# Fitting a helical minibinder to a Corynebacterium immunity protein

A surface that mixes oily and polar side chains poses a two-part problem. A binder must cover the hydrophobic groups while offering any polar group it buries a substitute for the water it loses. The target here, an Immunity protein 35 domain-containing protein from Corynebacterium, presents such a surface, with leucines and phenylalanines among histidines, lysines and glutamates.

The target sequence is: MIEGITDLRETVAAATGKRVTQFANSAYRFNNHWMIGPAENEPEGSPAYLVTPEGLCLKKTHQDSSEIDAFISHAVEITE

The starting 75-residue minibinder is: SAVIAALTTEEKAILQEVAQPVYSDVLSQIIKLAAKSKQQQQQQKKNDEIASELFDQADRTIEAVAEELKKKRNS

Co-folded model of the target and the binder:
């Protein structure tokens, strides 16, 4: 189970082959599921990821904006 | 789960491919909940409970697929 933003960033970095610094310092959490976007200095169009409690990382792109917004509408923003 | 954690990298990749439409369907149902809701905080609380159950159901579905992948490895 993902225990917080640091654990989340490490999990998604490992799953995608990206660096931890390529992910935002905050994320949205709902029912132990997480949505994390790219760091501010990442290119426009960089994907977000829906991350399950077990660490499955599901890529979400600009075509998924309705899904991202729907998740965020139920989520709490978690910062460091 | 222990089953998902024990999967190989390739099995996890297959599971992620299967999981994507499952969780997309959850989010689509949640979008439909929001479109029907006109009520205030009480309706939001009810919708949160429904959304949480939809995610829980998806998690159980994905666990079942992970068990099938494990069985294929052993057969």
């Amino acid at each position: 189970m993902i225990e917080g933003i640091t654990d989340l960033r490490e999990t998604v970095a490992a799953a995608t082959g990206k660096r931890v610094t390529q992910f935002a310092n905050s994320a949205y959490r709902f029912n132990n599921h997480w949505m994390i976007g790219p760091a501010e200095n990442e290119p426009e169009g960089s994907p977000a990821y829906l991350v399950t409690p077990e660490g499955l990382c599901l890529k979400k792109t600009h075509q998924d904006s309705s899904e991202i917004d729907a998740f965020i509408s139920h989520a709490v923003e978690i910062t460091e | 789960s222990a089953v998902i954690a024990a999967l190989t990298t390739e099995e996890k990749a297959i599971l992620q491919e299967v999981a994507q439409p499952v969780y997309s369907d959850v989010l689509s149902q949640i979008i439909k909940l929001a479109a029907k809701s006109k009520q205030q905080q009480q309706q939001q609380k009810k919708n949160d409970e429904i959304a949480s159950e939809l995610f829980d159901q998806a998690d159980r579905t994905i666990e079942a697929v992970a068990e099938e992948l494990k069985k294929k490895r052993n057969s």

All structures, and all verdicts on whether an edit strengthens, weakens or preserves binding, are computed rather than measured. Each round applies script-chosen edits to the template, meaning the best design so far. Edited residues always belong to the binder.

## 1. Asp56→Asn

Asp56 lies in helix 3. The starting design cannot be placed reliably on the target, so its contacts are unknown. The predicted effect of Asp56→Asn on binding is neutral, and the template stays. Removing the charge leaves the placement uncertain.

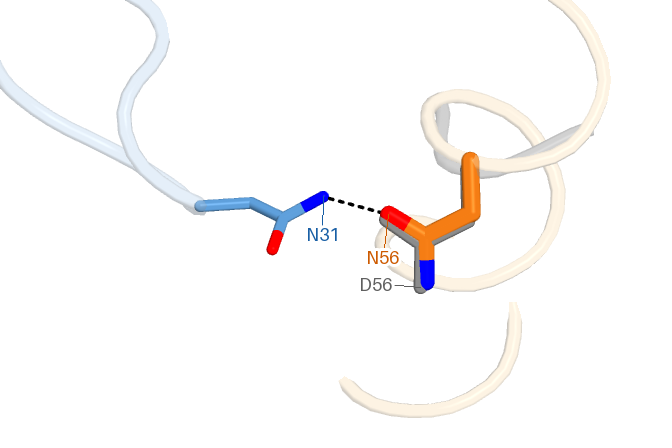
Asp56→Asn beside target Asn31, with the old side chain gray, the new one orange and the target blue. In every panel, a dashed line is a polar contact in that particular model; a bond that most other predictions lack is treated as absent in the text.

## 2. Glu63→Leu/Ala64→Asp/Ser75→Gln

Glu63 and Ala64 sit in helix 3 and Ser75 ends the chain, all without known partners. When these edits enter the template, predicted binding holds steady, and they are dropped. Leu63 rests against target Glu54, to no evident benefit, while Asp64 and Gln75 find no lasting partner.

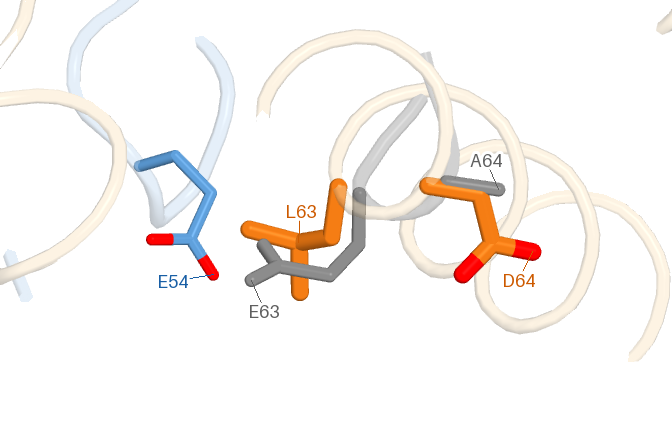
Glu63→Leu/Ala64→Asp with target Glu54.

## 3. Lys12→Arg/Lys36→Ala/Glu67→Ala

Lys12 and Lys36 in helix 2 and Glu67 in helix 3 have no assignable contacts. Binding is evaluated for their joint replacement, which is predicted neither to help nor to hurt. The binding geometry remains unresolved, and the template stays.

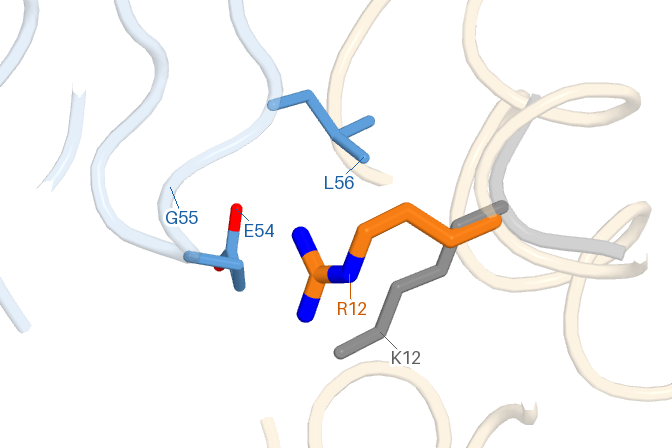
Lys12→Arg with target Glu54, Gly55 and Leu56.

## 4. Gln16→His/Gln20→Ser/Phe55→Val

Two helix 2 glutamines and a helix 3 phenylalanine change, their partners unknown. The predicted effect is negative, and the edits are discarded. No dependable complex emerges to explain this, though shrinking positions 20 and 55 may remove useful surface.

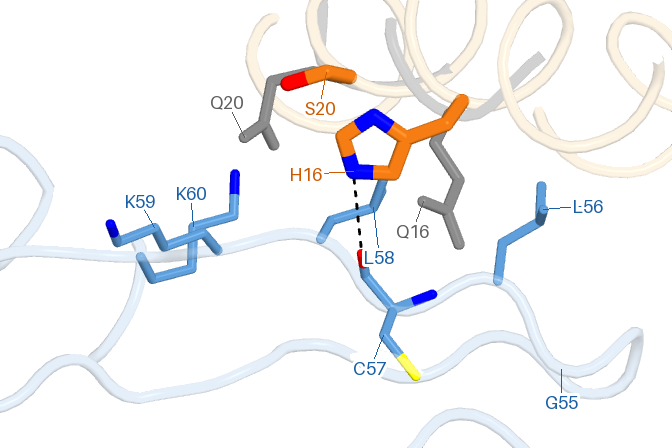
Gln16→His/Gln20→Ser with the target stretch from Gly55 to Lys60.

## 5. Gln16→Asn

Gln16, still without a known partner, is shortened by one methylene. With this edit in the template, modelled binding is unchanged and the placement stays doubtful. Glutamine is retained.

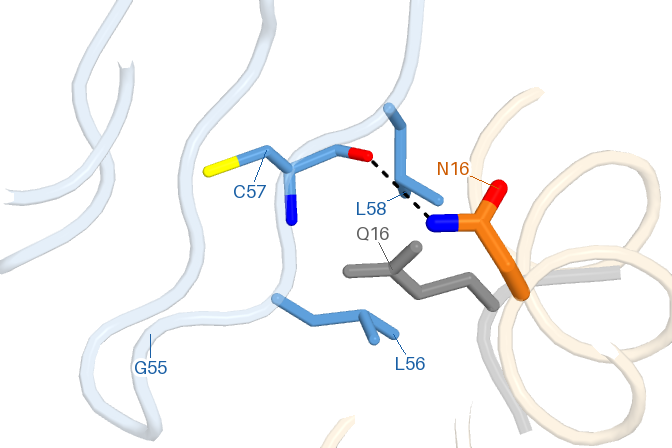
Gln16→Asn with target Gly55, Leu56, Cys57 and Leu58.

## 6. Ala19→Phe/Phe55→Asn/Asp59→Ile

Helix 2 gains a ring while helix 3 loses a ring and a charge, all at positions with undefined contacts. On evaluation, the combination hurts predicted binding and is dropped. There is no trustworthy geometry to interpret. Both setbacks so far replace Phe55, which suggests that its ring matters, although neither isolates it.

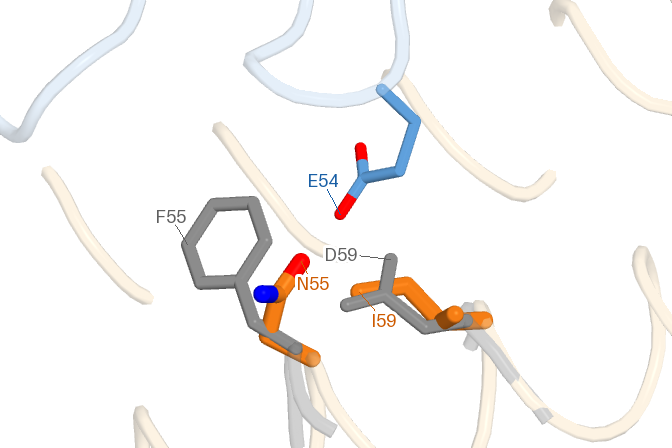
Phe55→Asn/Asp59→Ile with target Glu54, the old binder laid onto the new pose.

## 7. Leu33→Ile

Leu33, in helix 2 with no established partner, becomes its β-branched isomer. The computed effect is neutral, so leucine stays. The binder still lacks a settled position, so little can be inferred about fit.

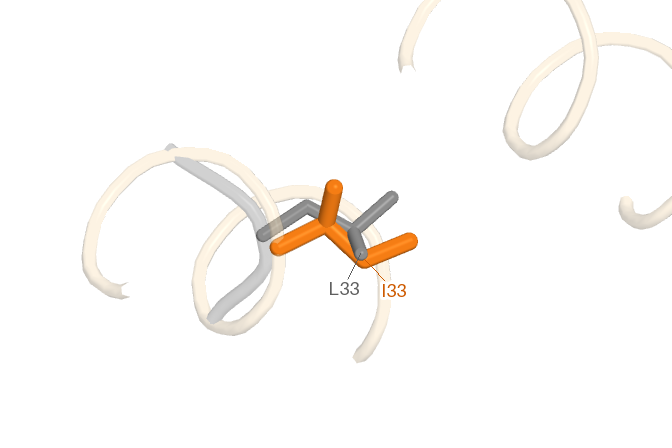
Leu33→Ile, with no target residue close enough to draw.

## 8. Lys32→Ala

Neighboring Lys32, its contacts also unknown, is cut back to a methyl group. When the edit is introduced, predicted binding holds level and the arrangement remains uncertain. This charge seems to matter little here, and the template is unchanged.

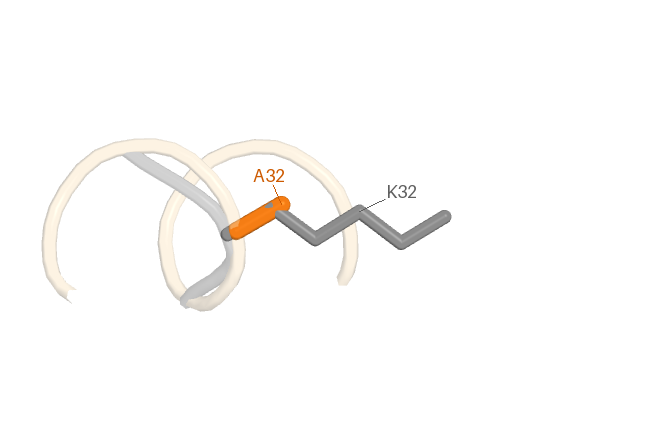
Lys32→Ala, with no target residue within drawing range.

## 9. Pro21→Ile/Ala34→Asn/Ser75→Gln

Pro21 and Ala34 lie in helix 2 and Ser75 at the C-terminus, none with defined contacts. Evaluated together, the edits help predicted binding, and this design becomes the template.

The binder now takes a definite position, with Asn34 hydrogen-bonding to target Ser73 and His74. Ile21 and Gln75 make no persistent contact. Proline lacks the backbone NH that helical hydrogen bonding needs, so replacing it may regularize helix 2, while asparagine supplies polar groups that alanine lacks. Either could contribute, but the edits are not separated.

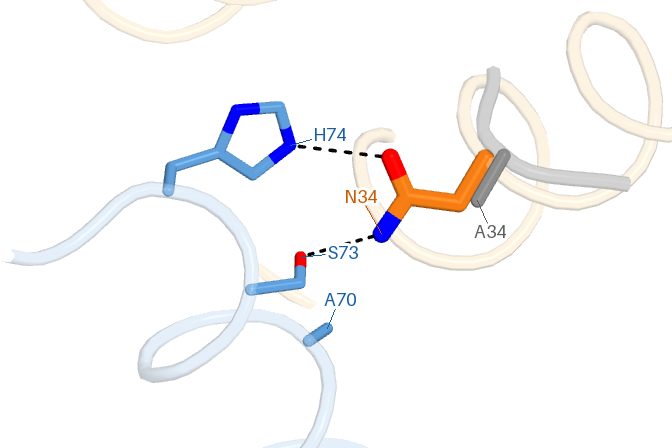
Ala34→Asn with target Ala70, Ser73 and His74.

## 10. Gln16→Glu

In the new template, Gln16 hydrogen-bonds to the backbone of target Cys57. The predicted effect of glutamate is neutral, and it is not kept. Glu16 only grazes target Leu56, Cys57 and Leu58, perhaps because a carboxylate cannot donate a hydrogen bond as an amide can. A new bond from binder Ser24 to target Glu67 may compensate.

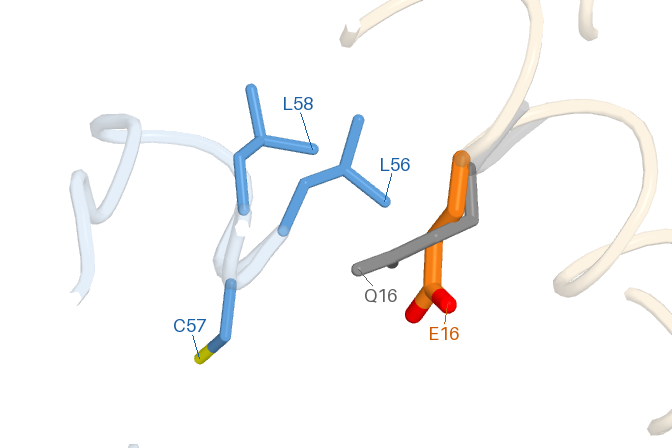
Gln16→Glu with target Leu56, Cys57 and Leu58.

## 11. Asn47→Ser

Asn47, in helix 3, just brushes target His74. When serine is introduced, predicted binding improves greatly, and the edit joins the template. Ser47 touches His74 just as lightly, so contacts do not explain the gain. A smaller side chain might let this part of the helix settle more comfortably.

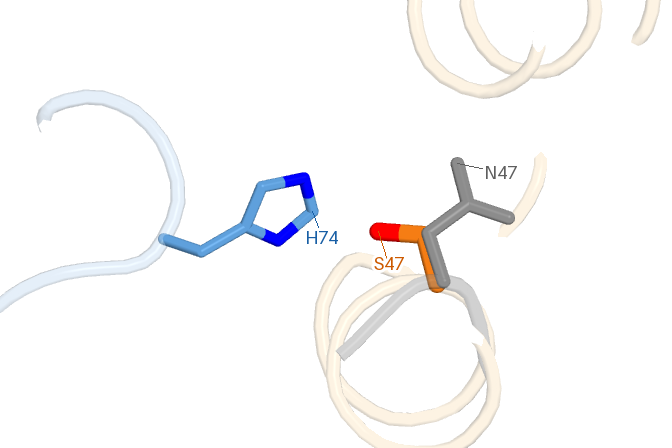
Asn47→Ser with target His74.

## 12. Asp56→Asn

This edit returns in a template where Asp56 hydrogen-bonds to target Asn31. On evaluation, it neither helps nor hurts predicted binding, and aspartate stays. Asn56 keeps the bond, suggesting that the pairing needs polarity more than charge. Binder Ser52 loses its packing against target Phe30 and a hydrogen bond to Asn31, at no apparent net cost.

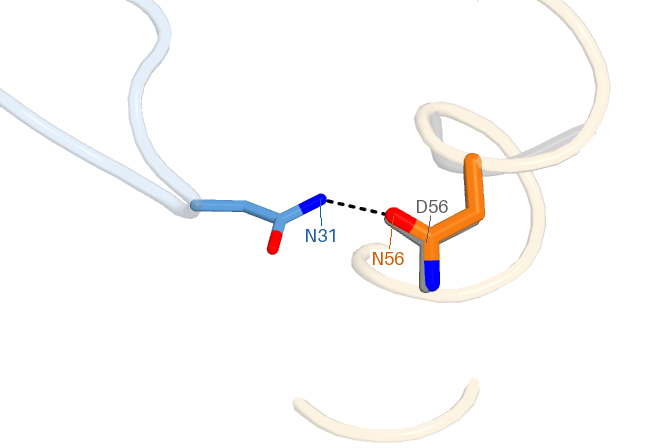
Asp56→Asn with target Asn31.

## 13. Glu17→Lys/Ser47→Asn/Phe55→Met

Glu17 in helix 2 has no regular partner, Ser47 skims target His74, and Phe55 nestles against target Phe30, His33 and Phe71. The predicted effect of the three edits is strongly negative, and they are discarded.

Lys17 remains free, and Asn47 and Met55 meet the same residues as their predecessors. Elsewhere, binder Ile30, Gln44 and Asp48 lose contacts with target Ala70, Ser73 and Phe30 respectively, while binder Tyr23 gains contact with target His33. Undoing round 11 could account for the decline, so methionine cannot be singled out, although it lacks a ring to pack with these aromatic neighbors.

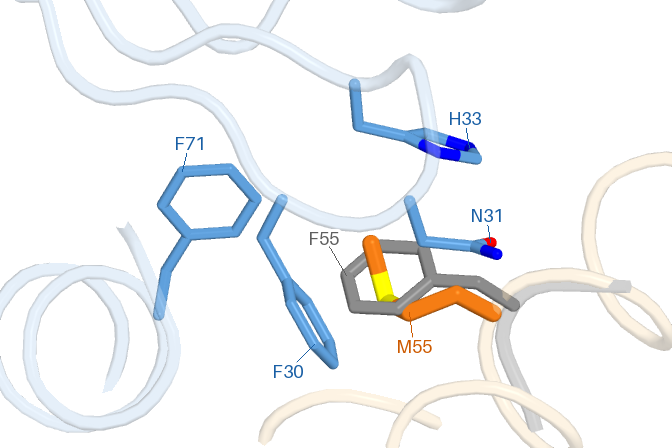
Phe55→Met with target Phe30, Asn31, His33 and Phe71.

## 14. Gln57→Glu

Gln57 in helix 3 makes no sustained contact with the target. When glutamate replaces it, predicted binding declines sharply, and the edit is dropped. Glu57 has no partner either, so contacts offer no explanation. An extra negative charge near binder Asp56 and Asp59 might strain the helix or repel the acidic target from a distance.

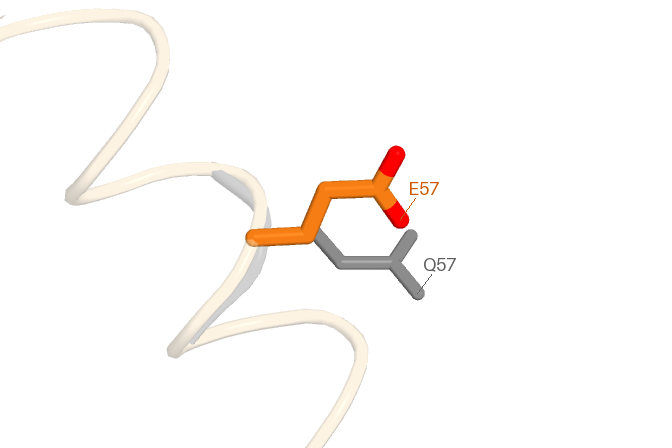
Gln57→Glu, with no target residue near enough to show.

## 15. Ile4→Phe/Gln20→Met/Leu27→Val

Ile4 in helix 1 leans on target Glu54. In helix 2, Gln20 hydrogen-bonds to the backbone of target Lys59, and Leu27 lies against target Glu67 and Phe71. Evaluated as a set, the edits badly hurt predicted binding and are rejected.

The binder no longer has a reliable placement. Methionine cannot reproduce the amide's bond, valine has less reach than leucine, and phenylalanine may crowd its site. Any of these could be responsible.

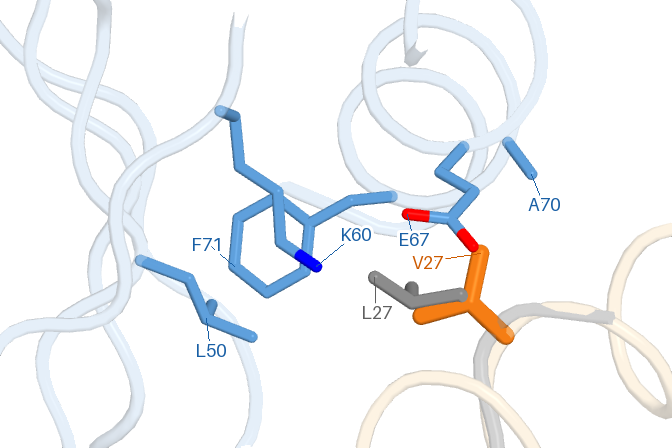
Leu27→Val with target Leu50, Lys60, Glu67, Ala70 and Phe71.

## 16. Ser1→His

At the N-terminus, the backbone of Ser1 hydrogen-bonds to target Glu54. The modelled effect of histidine is strongly negative, so serine stays. His1 presses against Glu54 without that bond, and binder Asp59 now lies close to the same glutamate. Exchanging a hydrogen bond for a meeting of two negative charges plausibly contributes to the loss.

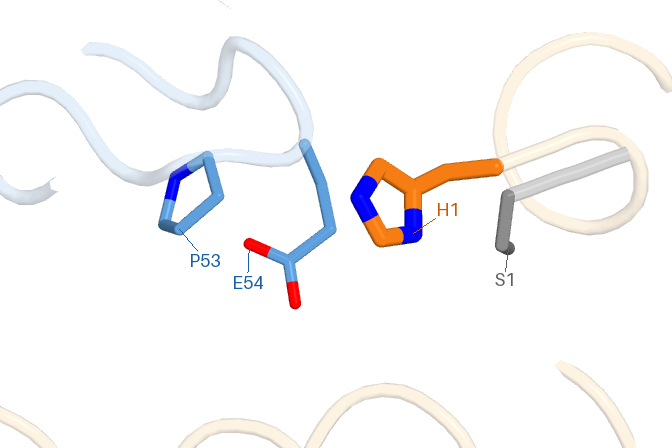
Ser1→His with target Pro53 and Glu54.

## 17. Gln39→Gly

Gln39 sits in the loop between helices 2 and 3, with no stable target contact. When glycine is introduced, predicted binding rises markedly, and the edit is carried forward.

Gly39 gains no partner, and binder Gln44 even loses its hydrogen bond to the backbone of target Ser73, so the contacts leave the gain unexplained. Glycine can adopt backbone angles that other residues find costly, which may ease the turn between the helices.

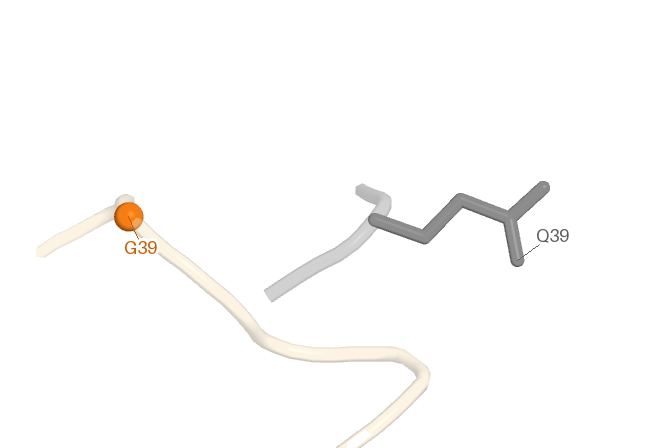
Gln39→Gly, the old binder laid onto the new pose, with no target residue close enough to draw.

## 18. Asp59→Glu

Asp59 in helix 3 hydrogen-bonds to target His33. Binding is evaluated for the longer acid, which makes no clear predicted difference and is not adopted.

Glu59 lies against target His33 and Pro53 and approaches the like charge of Glu54. Binder Tyr23 gains packing and a hydrogen bond with target His33. Target Asn31 gains contact with binder Phe55 but loses its bond to the backbone of binder Ser52. These gains and losses may roughly cancel.

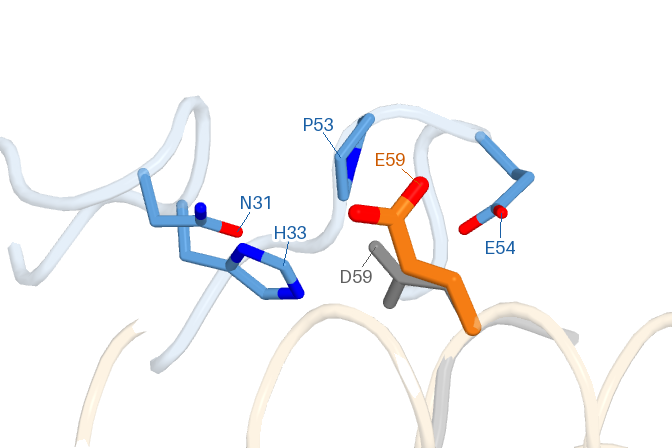
Asp59→Glu with target Asn31, His33, Pro53 and Glu54.

## 19. Ile31→Val

Ile31 in helix 2 rests on target Ser66 and Glu67. The predicted effect of valine is neutral, and isoleucine stays. Val31, one carbon smaller, reaches only Ser66, suggesting that this position's contact with Glu67 is dispensable.

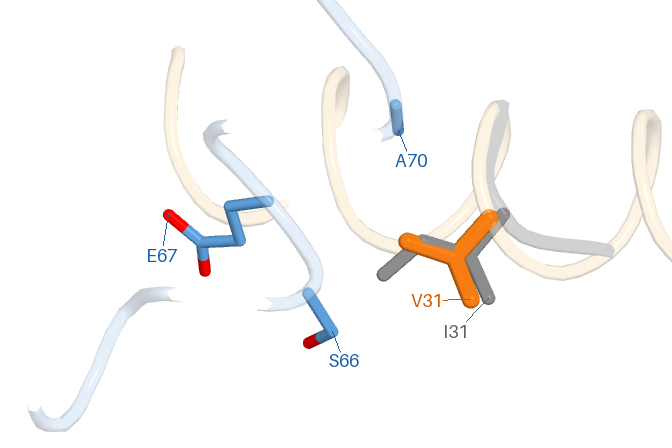
Ile31→Val with target Ser66, Glu67 and Ala70.

## What this target wants from a binder

The best design carries Pro21→Ile/Ala34→Asn/Gln39→Gly/Asn47→Ser/Ser75→Gln. It is predicted to bind far better than the starting design, through a confidently modelled interface.

Its sequence is: SAVIAALTTEEKAILQEVAQIVYSDVLSQIIKLNAKSKGQQQQQKKSDEIASELFDQADRTIEAVAEELKKKRNQ

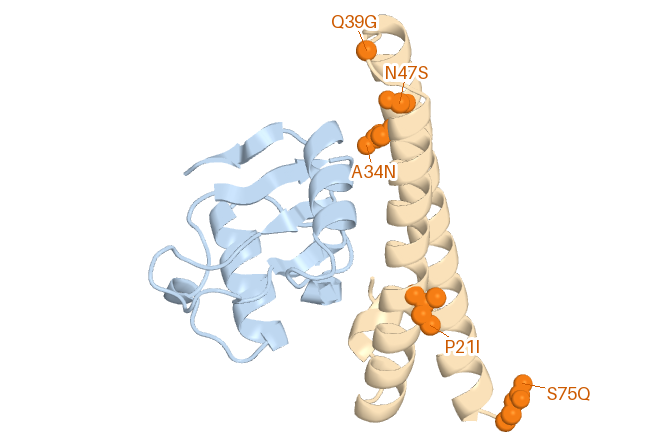
The final complex, with the target pale blue, the binder pale orange and side chains that differ from the start as orange spheres.

The predictions favor a hydrophobic center bordered by hydrogen bonds. Along binder helix 2, Leu15 covers target Leu56, Ala19 meets Leu58, and Tyr23 spans Leu50, Thr52 and Leu58. Binder Leu27, Ile30 and Ile31 lay aliphatic surface on the target helix at Ser66, Glu67, Ala70 and Phe71. From helix 3, Phe55 meets target Phe30, His33 and Phe71, with the binder's small Ala51 and Ser52 also fitting against Phe30. Several of these roles rest on the modelled structure alone.

At the border, the favored side chains are polar. Binder Gln16 and Gln20 bond to the target backbone at Cys57 and Lys59. Binder Ser24 pairs with target Lys60, Asn34 with Ser73 and His74, Asp48 with His74, Asp56 with Asn31, and Asp59 with His33. Conservative edits are tolerated at binder positions 16, 56 and 59, as they are at hydrophobic position 31.

The predictions disfavor histidine at binder position 1 and glutamate at 57. They also argue for keeping Ile4, Gln20, Leu27 and Phe55, though these are replaced only in combinations. Finally, they favor serine at 47 and glycine at 39, small residues that scarcely meet the target, if at all, yet give the largest predicted gains, perhaps by helping the helices present their binding faces.